Side chains at the interface between a nanobody and an HD domain protein

The target is an HD domain protein from Syntrophorhabdus.

Target sequence: MMRRGIGTYRLNRTESRIFRLARPYLQVRDNELHAQNAVEFALKLLTFYDAERAVVIPAMILHDVGWSRVSEEITRKASRPHGDRQLARVHEAEGVKIGRKILEEVGYDEIRTAEILAIIDGHDTRDETLSINDRIVKDSDKLTRFAKNFWFWTGQLPMEPEELAGTLEGMIDQWFFLPESKEMARVEIARRRLEMDNRDVAPK

Starting nanobody, numbered sequentially like the target: EVQLVESGGGLVQAGGSLGLSCSASGLTISRFPMGWYRQAPGKQREFVARIWPRGSTDYADTVKGRFTISRDNAKNTVYLQMNSLKPEDTAVYYCSSGLESSFAYWGQGTLVTVSS

Here is the predicted structure of the unmutated complex.
Amino acid sequence: MMRRGIGTYRLNRTESRIFRLARPYLQVRDNELHAQNAVEFALKLLTFYDAERAVVIPAMILHDVGWSRVSEEITRKASRPHGDRQLARVHEAEGVKIGRKILEEVGYDEIRTAEILAIIDGHDTRDETLSINDRIVKDSDKLTRFAKNFWFWTGQLPMEPEELAGTLEGMIDQWFFLPESKEMARVEIARRRLEMDNRDVAPK
Amino acid sequence: EVQLVESGGGLVQAGGSLGLSCSASGLTISRFPMGWYRQAPGKQREFVARIWPRGSTDYADTVKGRFTISRDNAKNTVYLQMNSLKPEDTAVYYCSSGLESSFAYWGQGTLVTVSS
């Protein structure tokens, strides 16, 4: 099945080509679906902020391609709460290499390529943001934790869903850079809590 | 405002012991995964130990059996007991709370130096 638990979004021609070239590197850990969800959040945030789509969307598509070059054990250790930043750096460095190749293949603008790669190189480990573009990328990635990744984490962590929801809510005001990201996060957590109250199992 | 303040660092001889504390304000430590990380000169910050809201713990392979993370929820304080210290344990130790490195609060760090 090509579509699983995703919303609708539209990529332009160049972005679609970047995605097709990235897809082989997104076949681990449902990273293709994660990238699609992160892009959907980024497209929403782009409607609220004066940022450059030509930087943000390629960065979102490419940000996790580096996980294709690391072992599954390292990926698990780096992706969990309090994950090892040194292990997370590996996927960022590999992502820069893969991203460069893809952006060069499509003949992407050199200045935008440099910014995209700088955003990828630290998207999980650099606390400081480089620009409004980088803020959108970081916030969009974080938002997936409140949506797609929520039920995945409840299966991977020694935390009950209520504990995870409480922890995520407590982090909203400090960890998101943009006001609209915070509002989106509150909406997503409210949805997850309704799912818990219904005792229905979230789609796997 | 969330603040995490580490204390207890210092100079210690190899084979010795040292206890670190992390006093938290602005969050309730029993609701967050809490952890210790360290950064040696010229190296990237690395995971040391973690305690989950329910009290279970994880350790880096390099410190298992020598280090113990614990907490006192009434004092809102997390501890790291370090035994059988080695020169390679020399680092700045950071207290952290949150779900990922990009979702974490961090303290200022406390220096631990282990002499040979």

All structures and binding outcomes here come from computer prediction, not measurement.

The first candidate carries P33L in CDR1 and L99Q, F103W and Y105V in CDR3, and it appears in the model to bind far more weakly than the starting design, our reference. In the reference, P33 only grazes the target, L99 rests on target L164, T167 and L168, and F103 lies against target K142, R145, M171 and W175. Binder Y105 hydrogen-bonds to the backbone of target G170. The candidate cannot be placed reliably, so we can only infer that a polar glutamine or a larger ring may fit this mostly nonpolar surface poorly.

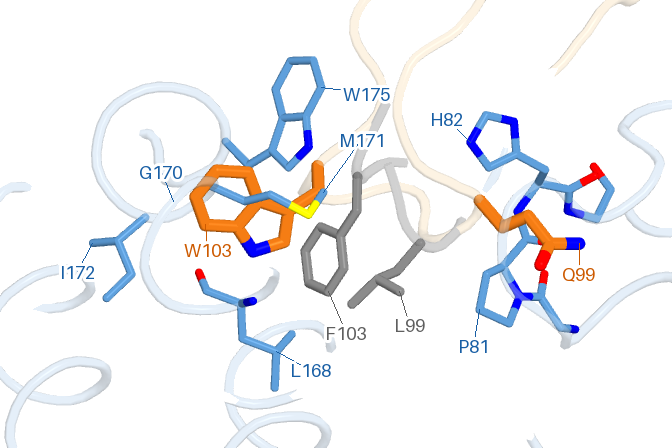
F103W and L99Q overlaid on the reference pose near target L168, M171 and W175, with old side chains gray, new ones orange and target residues blue. These views use one predicted model apiece and draw its polar contacts as dashes; the description keeps to bonds found in a majority of the models.

Next come G35S in CDR1, R54E and S56R in CDR2, and S97H in CDR3, and the computed outcome is strongly negative for binding. Binder G35 and S97 have no steady contact in the reference, and S56 brushes target P158. Binder R54 forms salt bridges with target E160 and E163, so a glutamate there could be repelled, but no dependable pose emerges to confirm this.

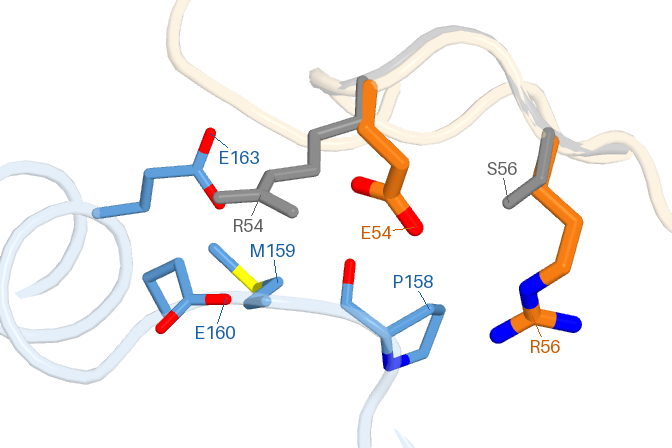
R54E and S56R overlaid on the reference pose beside target P158, E160 and E163.

Adding P53V and R54Y in CDR2, with S97K and A104P in CDR3, should make binding much weaker, by prediction. Binder P53 originally sits on target M159, while A104 lightly touches target M171 and W175. Removing one proline and introducing another could reshape both loops, and tyrosine cannot form the salt bridges of R54. The new arrangement is uncertain, leaving the cause open.

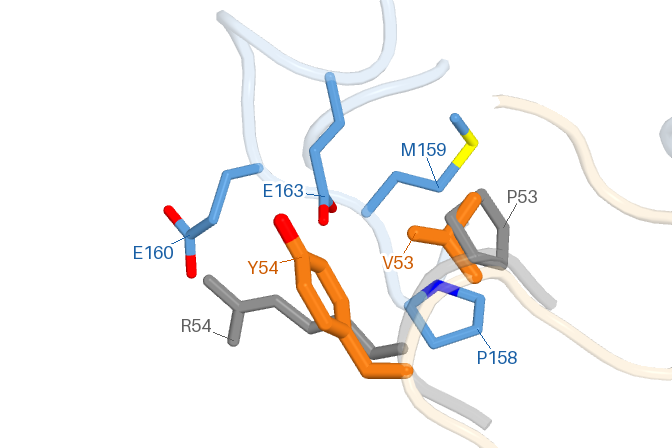
R54Y and P53V overlaid on the reference pose near target M159, E160 and E163.

With R54N in CDR2 and L99Y, S101M and F103R in CDR3, the candidate is predicted to bind far less tightly than the reference. Binder position 54 loses its charge, and S101, which skims target G83 and R85, grows longer. An arginine at binder 103 would put positive charge near target K142 and R145, a plausible penalty, although the model finds no convincing placement.

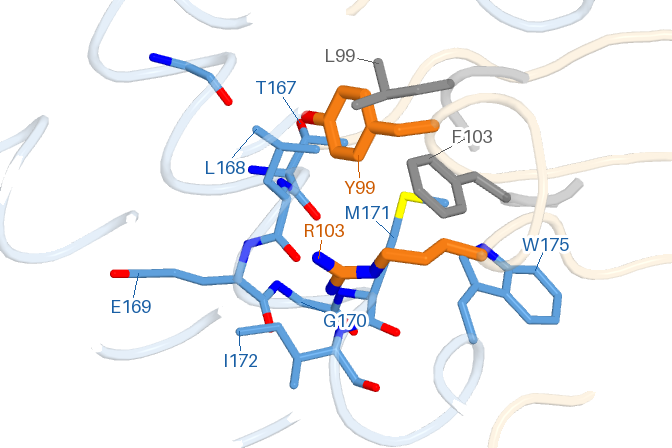
L99Y and F103R overlaid on the reference pose near target T167, L168, M171 and W175.

Together, T28S and R31Y in CDR1 and W52F and R54K in CDR2 make the nanobody a worse predicted binder. In the reference, T28 has no lasting contact, R31 hydrogen-bonds to target T167 through its backbone, and W52 spreads over target P81, L157, P158 and M159. Lysine keeps the charge at 54, but phenylalanine offers less surface than tryptophan. That may matter, though the candidate's pose is too doubtful to say.

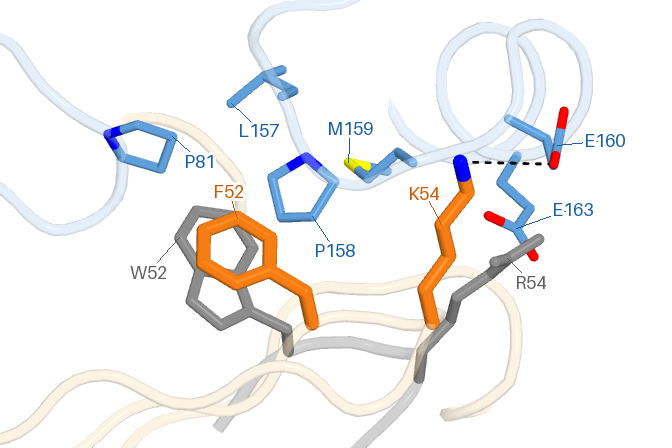
W52F and R54K with target P81, L157, P158, M159, E160 and E163.

Modeled next are F32S and P33Y in CDR1, W52M in CDR2 and G98H in CDR3, which appear to impair binding severely. The mutations remove the F32 ring from target T167 and G170 and the W52 ring from the patch around target P158. They also add bulk at binder 33 and 98, which previously just reach the target. Lost packing and crowding are both possible, and there is no trustworthy pose to distinguish them.

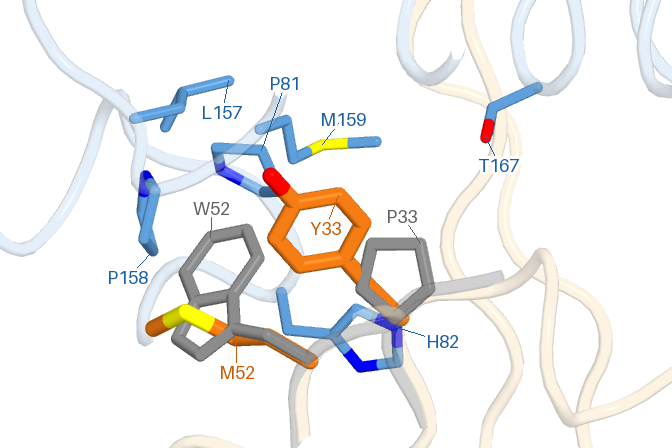
P33Y and W52M overlaid on the reference pose near target P81, H82, P158 and M159.

For F32L and G35E in CDR1 with G98L and A104V in CDR3, the computed effect on binding is again very unfavorable. Binder 32 loses its aromatic contact with the target helix, and the small residues at 35, 98 and 104, with little or no target contact, all grow. Glycines often occupy tight spaces, so the loops may be distorted, but the model cannot settle on a complex.

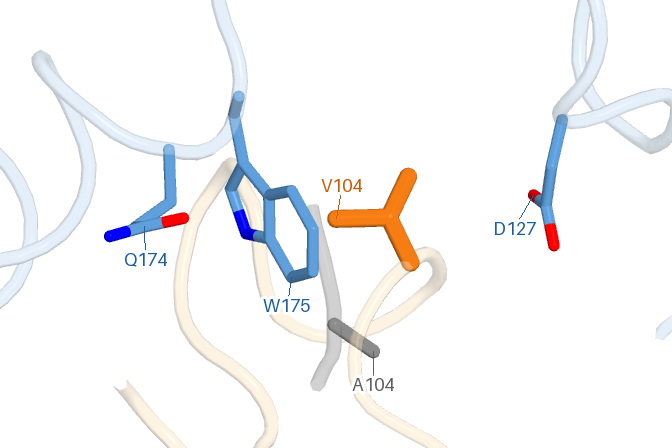
A104V overlaid on the reference pose with target D127, Q174 and W175.

Introducing T28I in CDR1, R54G in CDR2, and S101V and A104S in CDR3 is expected to make binding much tighter. Where serine barely reached, V101 packs against target G83, R85, A88 and D124, and its backbone hydrogen-bonds to R85. Binder S104 now grazes target H82, G83 and R85, while I28 stays out of contact. Elsewhere, binder P33 gains target P81 and S96 gains target H82, while framework R45 no longer sits near the like charge of target R85.

The valine's fit is an attractive explanation, but no mutation is isolated. Notice that G54 gives up the salt bridges to target E160 and E163, so their loss alone is unlikely to explain the earlier setbacks. This candidate becomes the reference.

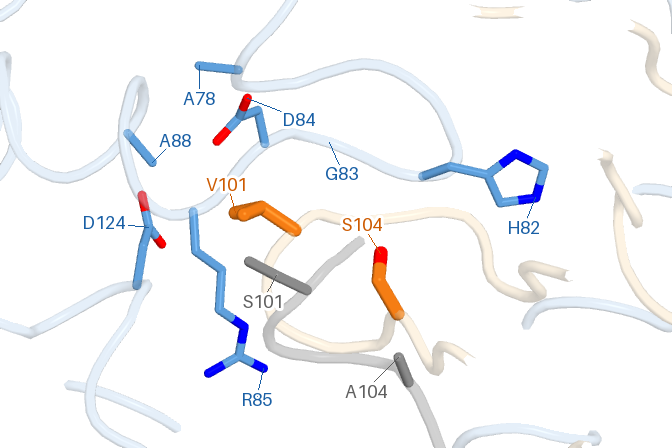
S101V and A104S with target H82, G83, R85, A88 and D124.

A candidate with F32V in CDR1 and V101T and F103L in CDR3 binds far more weakly than the new reference in the prediction. Binder V32 keeps target T167 but loses G170 and M171. Binder L103 keeps target W175 and reaches K142, but leaves M171 and Q174. Threonine at 101 adds hydrogen bonds to the backbone of target A78 and G83 while giving up packing on A88 and D124. Those bonds apparently do not compensate for the lost packing.

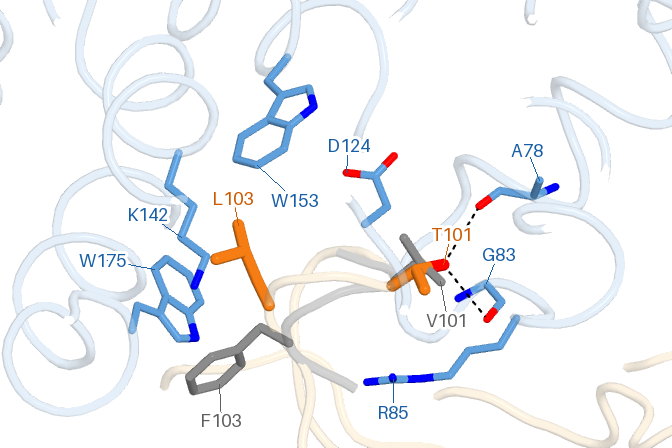
V101T and F103L with target A78, G83, R85, K142 and W175.

R31N in CDR1, with E100D and V101A in CDR3, makes the nanobody a much poorer binder in the model. The backbone bond from binder 31 to target T167 survives. Binder D100 keeps the salt bridge to target R145 but loses the glutamate's packing on R145, F152 and W175. Binder A101 retains only target G83, and S102 loses its hydrogen bonds to target W175. Shortening these neighboring side chains probably loosens the loop's fit.

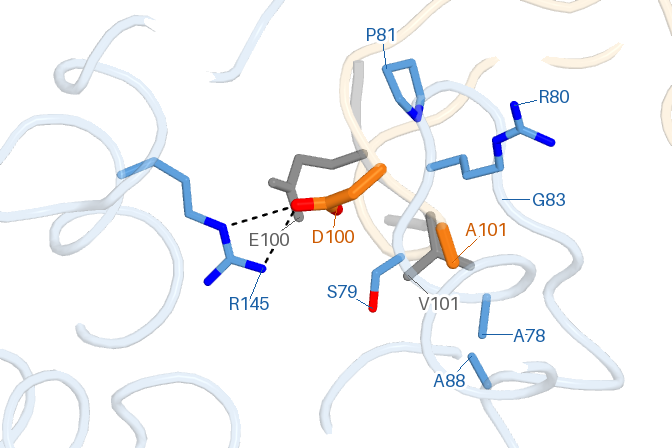
V101A and E100D with target G83, A88 and R145.

Here the mutations are L99D, S102A and Y105H, all in CDR3, and they appear to weaken predicted binding sharply. The nanobody adopts a different pose, with D99 against target R10 and L11, A102 on target R10, and H105 brushing target I6 instead of Q174. In the reference, L99 nestles among target F152, T167 and M171, and S102 hydrogen-bonds to target W175. Burying a charge there would be costly, and alanine has no hydroxyl, which may explain the move.

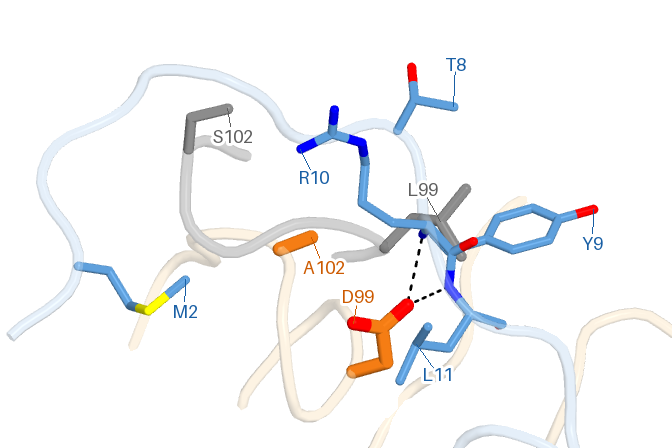
L99D and S102A near target Y9, R10 and L11, with the reference binder overlaid on the new pose.

Against the reference, R50I in CDR2 with S96Y and F103T in CDR3 computes as negative for binding. Binder 50 and 96 both stay on target H82, and Y96 adds a hydrogen bond to its backbone. However, binder P33 loses its hold on target P81 and H82, and T103 keeps target M171 and W175 but loses Q174. The smaller side chain at 103 and the disturbed loop contacts may outweigh the new bond.

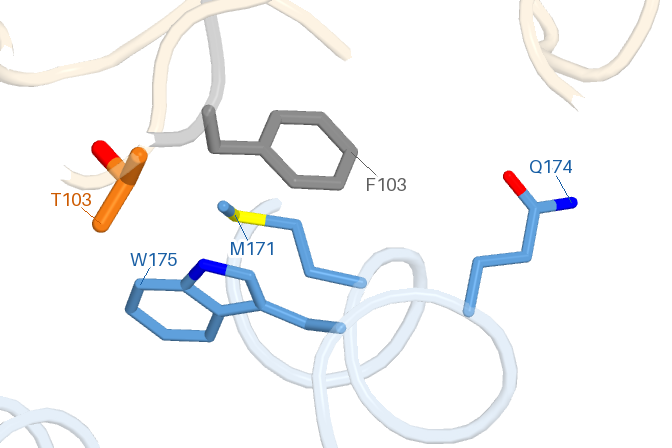
F103T with target M171, Q174 and W175.

Combining R50E and S56T in CDR2 with E100L in CDR3 should weaken binding, according to the model. Binder E50 trades packing on target H82 for a salt bridge with target R80, and T56 sits more fully on target P158. Binder L100 preserves the packing on target R145, F152 and W175 and adds a backbone bond to P81, but cannot pair with the charge of R145. That lost salt bridge is one possible cause, as are the lost contacts of binder P33 with H82 and L99 with T167.

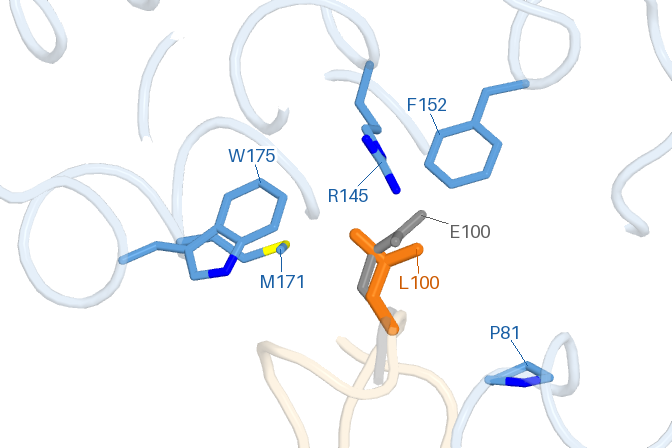
E100L with target P81, R145, F152 and W175.

The candidate bearing F32W in CDR1 and V101I and F103L in CDR3 is predicted to bind far more weakly than the reference. Binder W32 keeps only target M171, I101 keeps only target G83, and L103 loses target Q174. The backbone bond from binder S102 to target W175 also disappears. Larger side chains at 32 and 101 make less contact here, suggesting that shape matters more than added hydrophobic bulk.

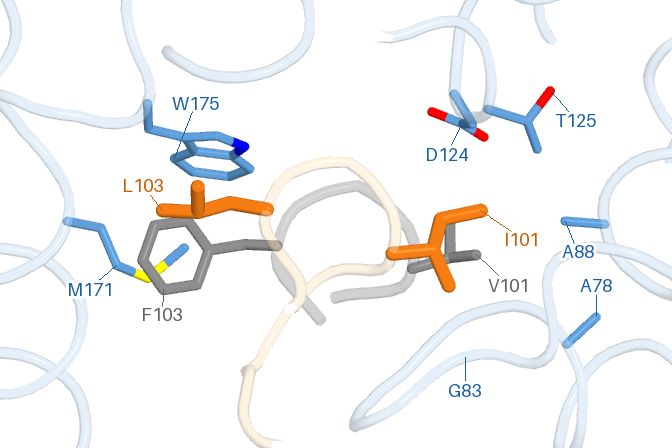
V101I and F103L with target G83, A88, D124, M171 and W175.

With R31I and M34T in CDR1 and E100D in CDR3, the nanobody is a better predicted binder. Binder I31 keeps the backbone bond to target T167, and T34, like the methionine, only grazes target H82. Binder D100 holds the salt bridge to target R145 and packs on W175, though no longer on F152. Binder F32 also loses target G170, and V101 loses target A88, so the contacts do not explain the gain. Since E100D is tolerated here, its earlier setback more likely involved V101A or R31N. This candidate becomes the reference.

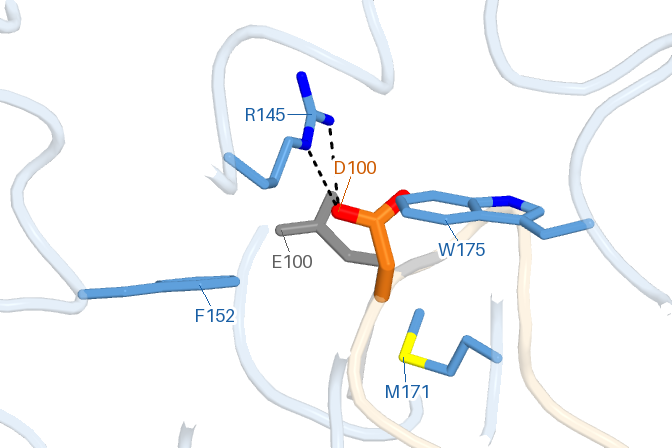
E100D with target R145, F152, M171 and W175.

The best design overall therefore carries T28I, R31I, M34T, R54G, E100D, S101V and A104S. It has a confidently modeled interface and is predicted to bind far better than the start.

Final sequence: EVQLVESGGGLVQAGGSLGLSCSASGLIISIFPTGWYRQAPGKQREFVARIWPGGSTDYADTVKGRFTISRDNAKNTVYLQMNSLKPEDTAVYYCSSGLDVSFSYWGQGTLVTVSS

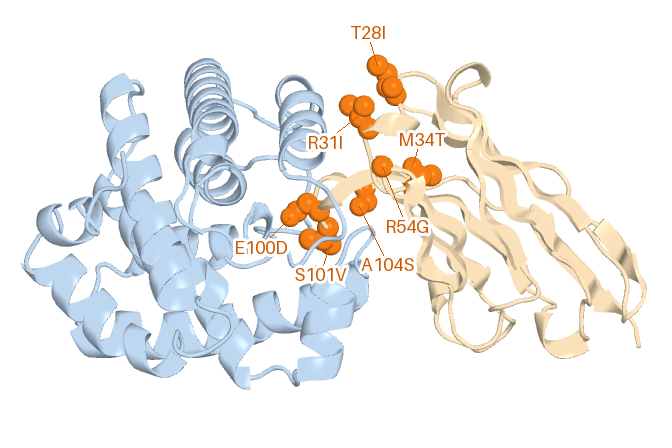
The final complex, with the target pale blue, the binder pale orange and side chains that differ from the start as orange spheres.

What the predictions favor is a closely fitted CDR3, with the caution that every mutation was tested alongside others. Binder 99 suits a leucine against target F152, T167, L168 and M171, and 100 an acidic side chain facing target R145. Position 101 suits a valine against target G83, R85 and D124, 102 a serine hydrogen-bonding to target W175, and 103 a phenylalanine over target M171, Q174 and W175.

Around this loop, the favored designs keep F32 on target T167 and M171, and W52 on target P81 and L157 to M159. They surround target H82 with binder P33, Y37, R50, S96, G98 and W106. Binder 31 bonds through its backbone and can vary, and 54 needs no positive charge. The predictions argue against polar or charged residues at 99, replacing the aromatic residues at 32, 52 and 103, enlarging G98, and making V101 smaller, larger or more polar.